Mutating an antibody Fv against an HTH cro/C1-type domain

The surface this Fv covered on the target, an HTH cro/C1-type domain-containing protein, ran from a lysine-rich helix end through a short loop onto the next helix, and took in a nearby aspartate and the C-terminal tail. Structures and outcomes alike were computed, and none of the verdicts on binding was checked by experiment.

Target: MTLATRLKERRKELKMTQVTLAELTGVSQQAINRIESGVISRPRYLLEISVALDCDPNWLLHGSQNDKKA

Starting Fv: VH: QVQLQQSGPGLVKPSQTLSLTCGISGDSVSSSRTWWNWLRQSPSRGLEWLGRTWGSGTRVNDYAVSMKSRITINPDTSRNQFSLQLNSVTPEDTAVYYCARERAGKYGGDINGMDVWGRGTLVTVSS VL: QSVLTQPPSASGTPGQRVTISCSGSSSNIGDYEVNWYQQVPGKPPKLLIYYNNRRPSGVSDRFSGSKSGTSASLAISGLQSEDEADYYCEAFDGDSRAEVFGGGTKLTVL

In silico complex, binder last:
Amino acid sequence: MTLATRLKERRKELKMTQVTLAELTGVSQQAINRIESGVISRPRYLLEISVALDCDPNWLLHGSQNDKKA
Amino acid sequence: QVQLQQSGPGLVKPSQTLSLTCGISGDSVSSSRTWWNWLRQSPSRGLEWLGRTWGSGTRVNDYAVSMKSRITINPDTSRNQFSLQLNSVTPEDTAVYYCARERAGKYGGDINGMDVWGRGTLVTVSS
Amino acid sequence: QSVLTQPPSASGTPGQRVTISCSGSSSNIGDYEVNWYQQVPGKPPKLLIYYNNRRPSGVSDRFSGSKSGTSASLAISGLQSEDEADYYCEAFDGDSRAEVFGGGTKLTVL
């Protein structure tokens, strides 16, 4: 799985739209869409996004079976 | 054990504001991975979702499109409750109103859905 | 305008298997997980199935769920008289930012 896929699947698991995530993080909806479409591989707002999605930022960025959300 | 205790008047006059509260025991209104919902049910419209508020972090609310102009849902951390206000009611707003906790579980294995419900409050809108 | 569609009623005899369908759209069932609720008259709904096919603790394995495309199905095997209730499907709809429910199915055990 990619960063784009992990972010999208976690967001949908929480029943959030991109707009909802943008409201929670202060990140623009367009920036979230660029990450989810694979355009951005190193987002500036990784920590804010991981807090809003209640997941490990290292897992979000890189994946791994061992970095499941705590 | 998590419980939701609803309170509020059972009779409201047309054009007034319907106000209900949902008290939470065994959990926090600020819990992570949690949406707090209001719904209603009537014989003519069945089960109808009204809106929700996100539990943790920055305040975010979602409202049913049909209700957006009239509805407010507010969390209150000091009292560990959340409220519903529905303005300008008509007899068509007569229904049993429910509050419900919605969990978003980790890794797909935990509970996800409206797993705890209040007992319901019949609200009648009549002169 | 995406409304989940359920048959208004279903019936069976004790021991039979009954299914209840739920039809939606790409913005709800197509994109989001389906939950099912059982409601006995006079009581609030109770979560019966979540994540399309998972059961909460305390729910009999006679209840099962499935999802394909934009549709979902609840199956009840070994039908019992206490299964007589209303059943609702639910999913989040991403276009409207709303939880959407089916109209409910009244199950009668003959």

Numbering is sequential along each chain. Binder residues carry VH or VL, and unlabelled residues are the target's. Each trial was built on, and compared with, the best design so far, called the working design.

1. VH took W to V at position 35 and K to L at position 106. The tryptophan had hydrogen-bonded to the L14 backbone and rested against T20, while the lysine only grazed E13. Computed binding went down sharply. VH V35 held no steady contact, VH L106 merely brushed K69, and the pose shifted, taking VH W54 off M16 and L24. Valine lacks tryptophan's reach and ring NH, so an anchor was probably lost.

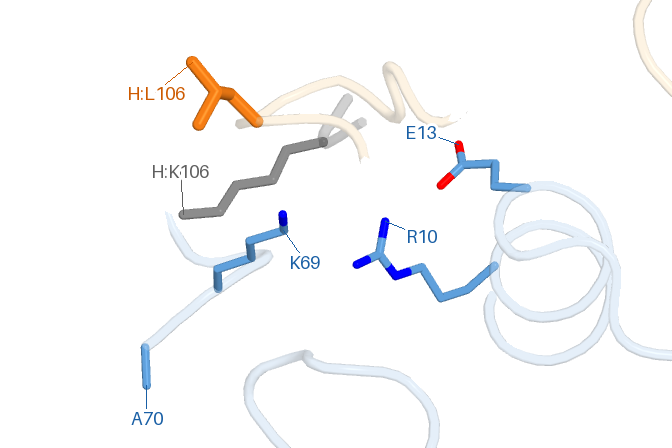
VH K to L at position 106 near target R10, E13 and K69, with the old side chain gray, the new one orange and the target blue. The close-ups each come from a single predicted structure, whose polar contacts are dashed; some don't hold up in repeat predictions, and the text doesn't count them.

2. The mutations were R to I at position 33 and K to F at position 106, both in VH. The arginine had formed a salt bridge with D54 and a hydrogen bond to the A70 backbone, but sat near the like-charged R10. This variant was predicted to bind more tightly and became the working design. VH I33 lay against L14 and D54, and VH F106 against R10, K68 and K69. Shedding positive charge beside a basic patch may have helped, as may the ring's packing along those long side chains.

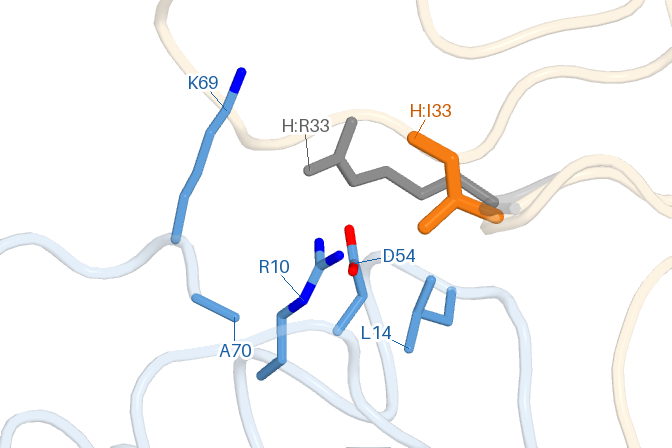
VH R to I at position 33, with target R10, L14 and D54.

3. In VH, T to S at position 58 came with G to T at position 105. The threonine had leaned on L24, and the glycine had skimmed R10 and E13. The pair was inferior by the score. VH S58 scarcely reached L24 and VH T105 had no lasting contact. Losing a methyl group likely thinned the hydrophobic packing, and the glycine's flexibility may also have mattered.

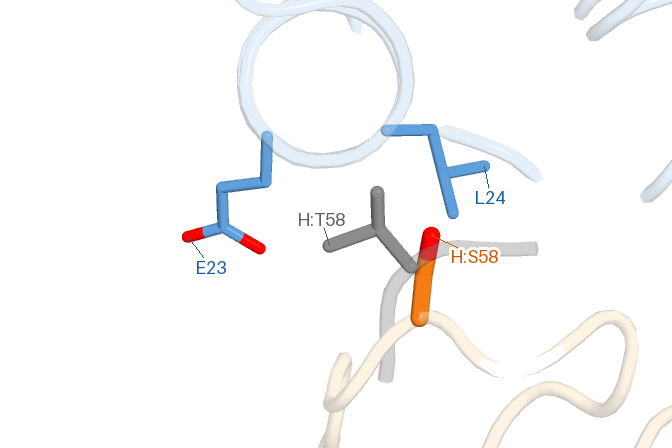
VH T to S at position 58, beside target E23 and L24.

4. This trial paired VH A to T at position 104 with VL Y to W at position 32. The alanine had touched L14; the tyrosine had lain along K12 and K15 and hydrogen-bonded to the M16 backbone. Computed binding held about level, and neither mutation was kept. Both new residues retained the packing, although the hydrogen bond disappeared. Either ring seemed able to cover the lysines' hydrocarbon stems.

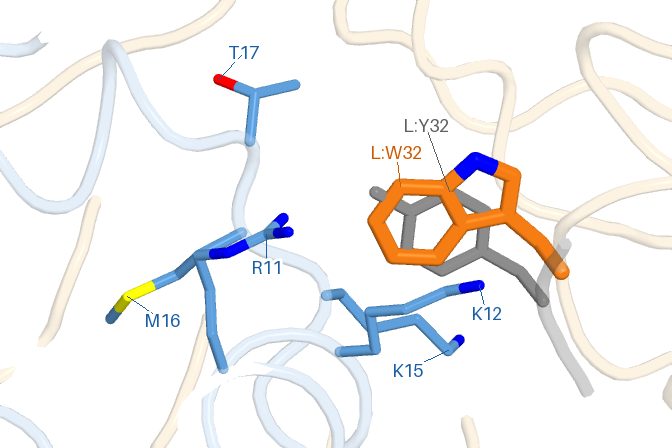
VL Y to W at position 32, with target K12, K15 and M16.

5. VL received D to G at position 31 and G to L at position 94. The aspartate had been salt-bridged to K12, and the glycine had just reached T17. These mutations were expected to reduce affinity greatly. No reliable binding arrangement emerged, so contacts could not explain the result, though leucine might have strained a loop suited to glycine.

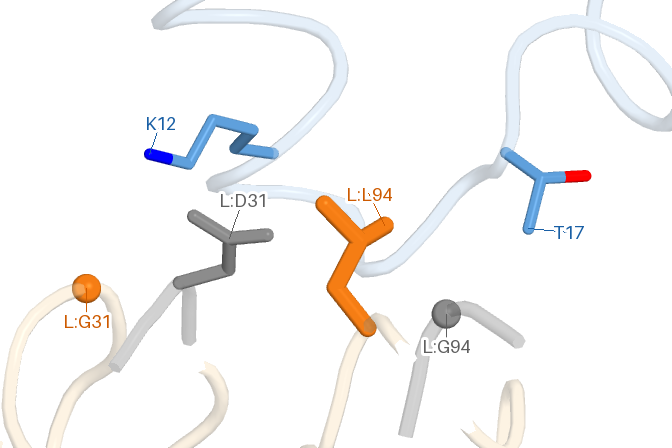
VL D to G at position 31 and G to L at position 94, with target K12 and T17.

6. Two VL neighbours changed, D to A at position 31 and Y to Q at position 32, where the old residues had engaged K12 by charge and K12, K15 and M16 through the tyrosine. The variant was predicted to bind far more weakly. VL A31 made only a backbone hydrogen bond to K12, and VL Q32 touched K12 alone. Losing the broad aromatic face was a plausible cause, alongside the missing salt bridge.

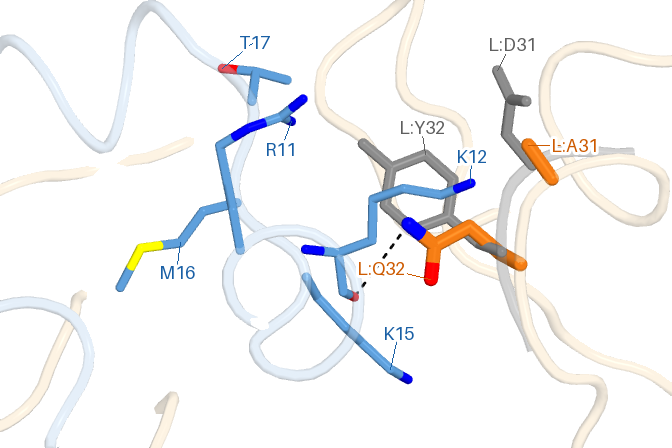
VL D to A at position 31 and Y to Q at position 32, near target K12, K15 and M16.

7. The same VL contacts with K12, K15 and M16 were involved in D to E at position 31 and Y to K at position 32. By the score this was far inferior, and the complex could not be modelled with confidence. Glutamate preserved the negative charge, so suspicion fell more on the lysine, which replaced a ring with a positive charge beside two target lysines.

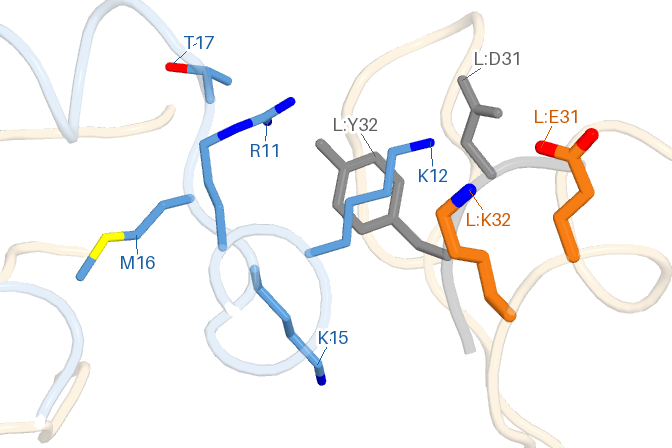
VL D to E at position 31 and Y to K at position 32, near target K12, K15 and M16.

8. E to W at position 102 of VH was combined with E to W at position 99 of VL. Both glutamates had formed salt bridges with K15. Computed binding went down steeply, leaving no trustworthy pose. Two bulky rings probably crowded the space around K15 while removing much of the charge that balanced it.

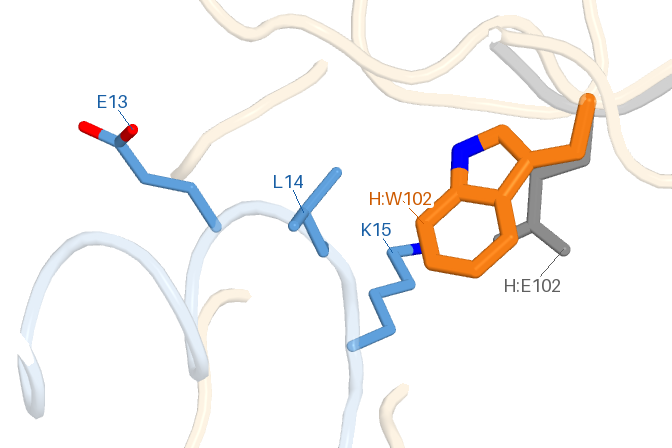
VH E to W at position 102, laid onto the earlier design's pose, with target E13, L14 and K15.

9. VL took F to W at position 92 and E to M at position 99. The phenylalanine had pressed against K15 and T17, and the glutamate had paired with K15. A large reduction in affinity was expected, and the binder's placement was again uncertain. The larger ring may not have fitted, or the lost charge may have contributed.

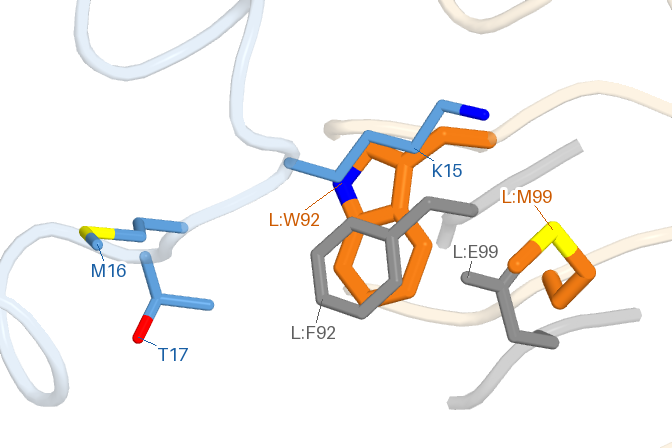
VL F to W at position 92 and E to M at position 99, with target K15, M16 and T17.

10. In VL, Y to W at position 32 was joined by E to Q at position 33. The tyrosine had contacted K12, K15 and M16, whereas the glutamate had no steady partner. Computed binding went up, and both mutations entered the working design. VL W32 spread across K12, K15, M16 and T17, while VL Q33 hydrogen-bonded to the K12 backbone and touched K15. The gain came despite VL D31 losing its salt bridge. Unlike glutamate, glutamine can donate a hydrogen bond to a backbone carbonyl. Since the tryptophan brought no gain in trial 4, the glutamine or the combination likely mattered.

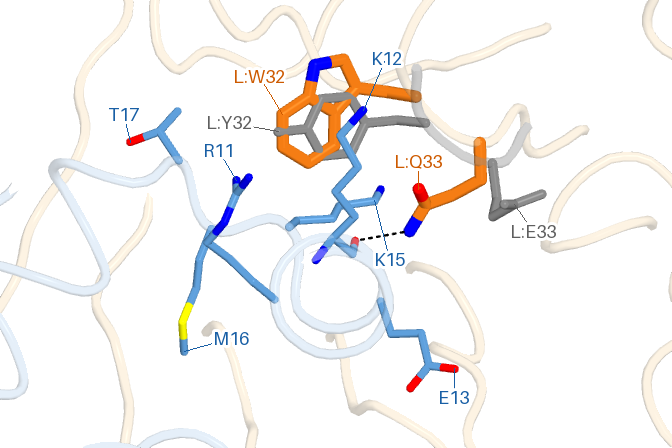
VL Y to W at position 32 and E to Q at position 33, with target K12, K15, M16 and T17.

11. VH G to L at position 109 accompanied VL F to G at position 92. The glycine had no stable contact, and the phenylalanine had covered K15 and T17. Weaker binding was predicted. Neither replacement engaged the target, and VL E99 stopped packing against K15. Removing the ring probably left a gap that new polar contacts elsewhere did not offset.

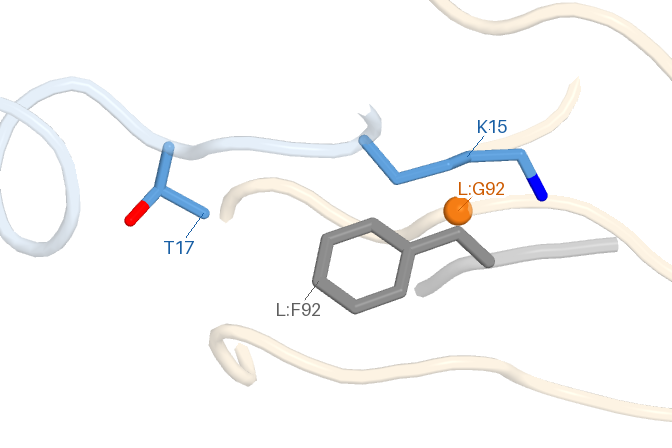
VL F to G at position 92, beside target K15 and T17.

12. The mutations were VH F to L at position 106 and VL F to R at position 92, where the rings had rested on K69 and on K15 and T17, respectively. The result was much inferior by the score. VH L106 met E13, VL R92 hardly touched its old partners, and VL R97 lost its bonds to T20 and E23. A positive charge beside K15 may have unsettled this region.

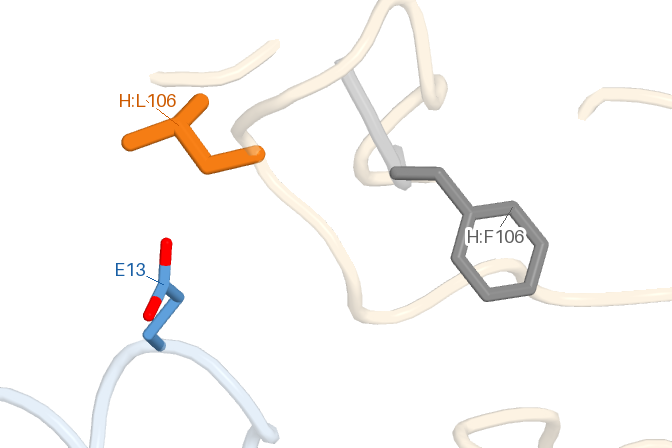
VH F to L at position 106, with the old binder laid onto the new pose, near target E13.

13. VH E to D at position 102 and VL E to L at position 99 altered two residues salt-bridged to K15. Expected affinity was essentially unchanged, so the working design stayed. VH D102 kept its bridge, VL L99 only grazed K15, and VH D110 gained a bridge to K69. The acid at VL 99 was thus dispensable here, perhaps because other acids still served K15.

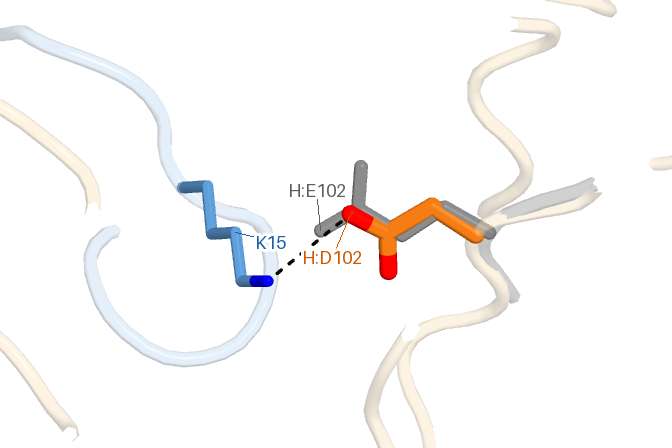
VH E to D at position 102, beside target K15.

14. VH F to I at position 106 went with VL N to S at position 35. The ring had lain against K69, and the asparagine had brushed K15. The variant was predicted to bind about as tightly and was not adopted. VH I106 just reached E13 and VL S35 had no steady contact, suggesting that neither original contact contributed much in this design.

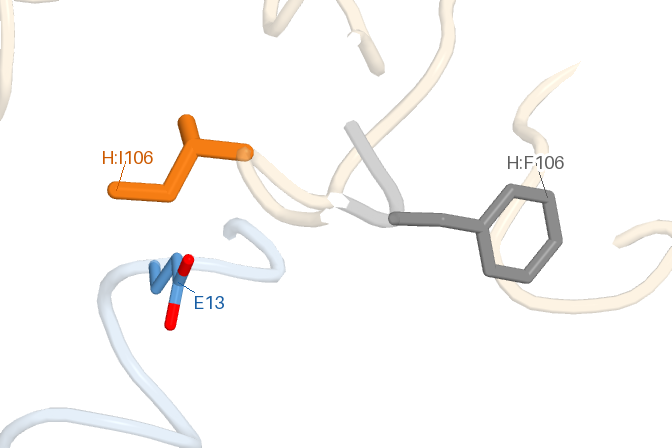
VH F to I at position 106, with the old binder laid onto the new pose, near target E13.

15. VH received V to R at position 60 and G to Y at position 109. The valine had sat against L24; the glycine had no regular partner. Computed binding went down. Neither new side chain settled on the target, and VH W35 lost its bond to the L14 backbone and its contact with T20. Arginine likely suited the hydrophobic L24 poorly, though the tyrosine could also have disturbed the fit.

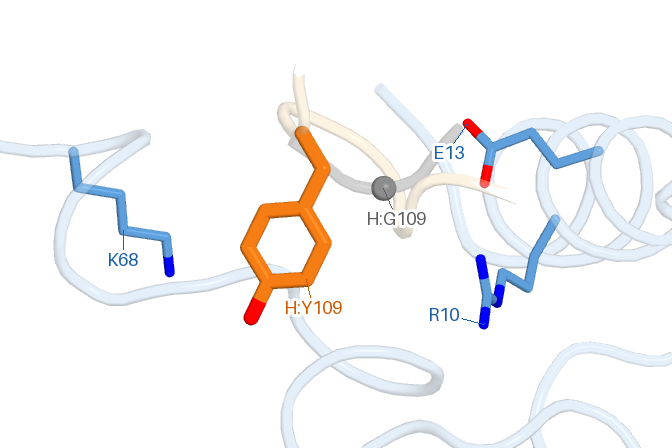
VH G to Y at position 109, with target R10, E13 and K68.

16. VH V to H at position 60 came with VL D to S at position 31. The valine had touched L24, and the aspartate had made a backbone hydrogen bond to K12. The pair was expected to reduce affinity. VL S31 kept that bond, while VH H60 left L24 to hydrogen-bond with T20 and E23. Exposed polar bonds, which compete with water, may have been a poor trade for hydrophobic packing.

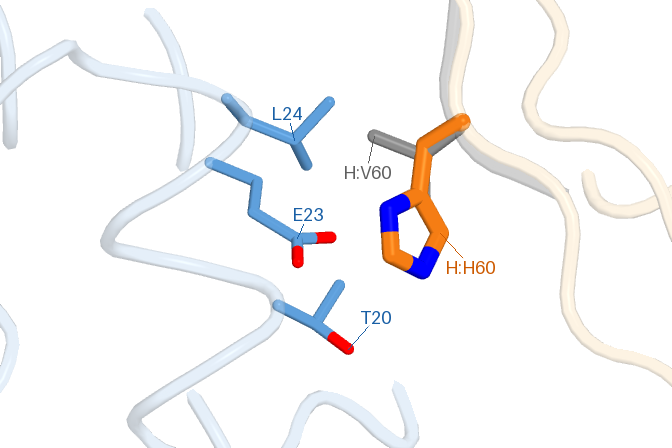
VH V to H at position 60, with target T20, E23 and L24.

17. In VH, I to R at position 33 restored the starting residue, alongside G to E at position 108. The isoleucine had contacted L14 and D54, and the glycine nothing consistently. This variant was superior by the score and became the working design. VH R33 regained the D54 salt bridge, now without sitting close to R10, and VH S32 and VH F106 also engaged D54. VH E108 had no steady contact, but may have shaped the loop or complemented the nearby positive charge. The two effects could not be separated.

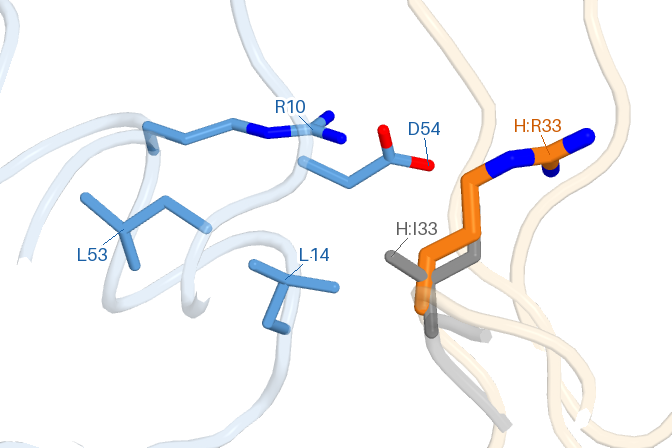
VH I to R at position 33, with target R10, L14 and D54.

18. VH F to E at position 106 was paired with VL Y to R at position 51. The phenylalanine had by now lain among R10, D54, K68 and K69, and the tyrosine against E13. The variant was predicted to bind more weakly. VH E106 formed a salt bridge with K68 but approached the like-charged E13, VL R51 found no partner, and VH S32 let go of D54. One new charge pair apparently could not replace the packing of two rings.

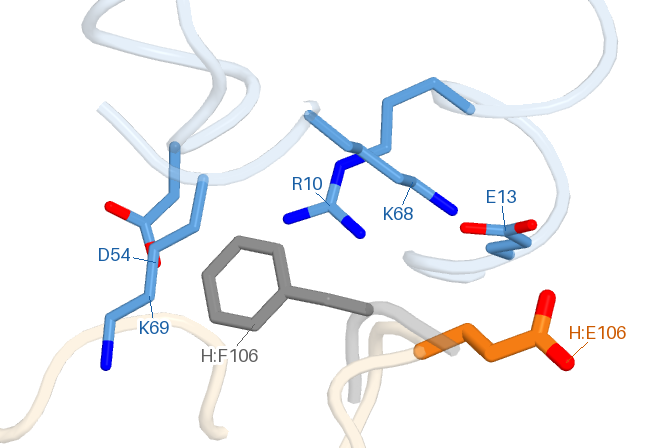
VH F to E at position 106, with target R10, E13, D54, K68 and K69.

The best design overall came from trial 17. It differed from the start by VH F106, VH E108, VL W32 and VL Q33, had a confidently modelled interface, and was predicted to bind far more tightly.

Final Fv: VH: QVQLQQSGPGLVKPSQTLSLTCGISGDSVSSSRTWWNWLRQSPSRGLEWLGRTWGSGTRVNDYAVSMKSRITINPDTSRNQFSLQLNSVTPEDTAVYYCARERAGFYEGDINGMDVWGRGTLVTVSS VL: QSVLTQPPSASGTPGQRVTISCSGSSSNIGDWQVNWYQQVPGKPPKLLIYYNNRRPSGVSDRFSGSKSGTSASLAISGLQSEDEADYYCEAFDGDSRAEVFGGGTKLTVL

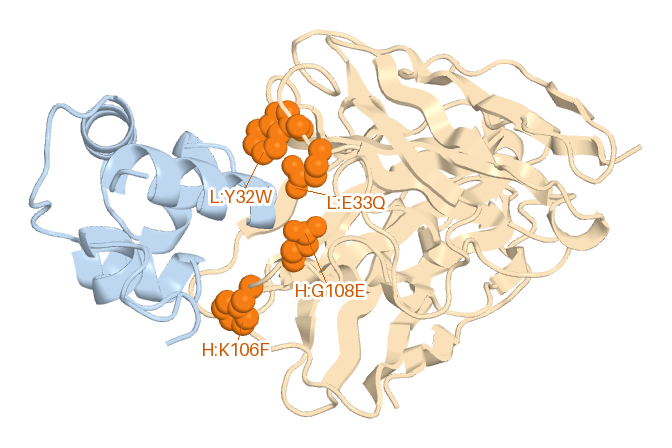
The whole final complex, with the target pale blue, the binder pale orange and side chains that differ from the start as orange spheres.

The predictions favored a binder that surrounded K15 with both acids and rings. VH E102, VL E90 and VL E99 supplied the charge, although one variant tolerated aspartate at VH 102 with leucine at VL 99. Tryptophan or tyrosine at VL 32 and phenylalanine at VL 92 supplied the packing, and the exposed backbone from K12 to K15 was met by VL Q33, VH W35 and VH R52.

On the following helix, they favored hydrophobic cover for L24 from VH W54, T58 and V60, with VL R97 bonding to T20 and E23. At the other edge, the best design held D54 with VH S32 and R33 and set VH F106 against R10 and the tail, though isoleucine at VH 106 had been tolerated earlier.

Since mutations always came in pairs, the cautions remained inferences. The predictions went against shrinking VH W35, replacing the rings at VL 32 or 92 with small, polar or basic residues, crowding K15 with bulky side chains in place of its acidic partners, and trading packing on L24 for polar contacts.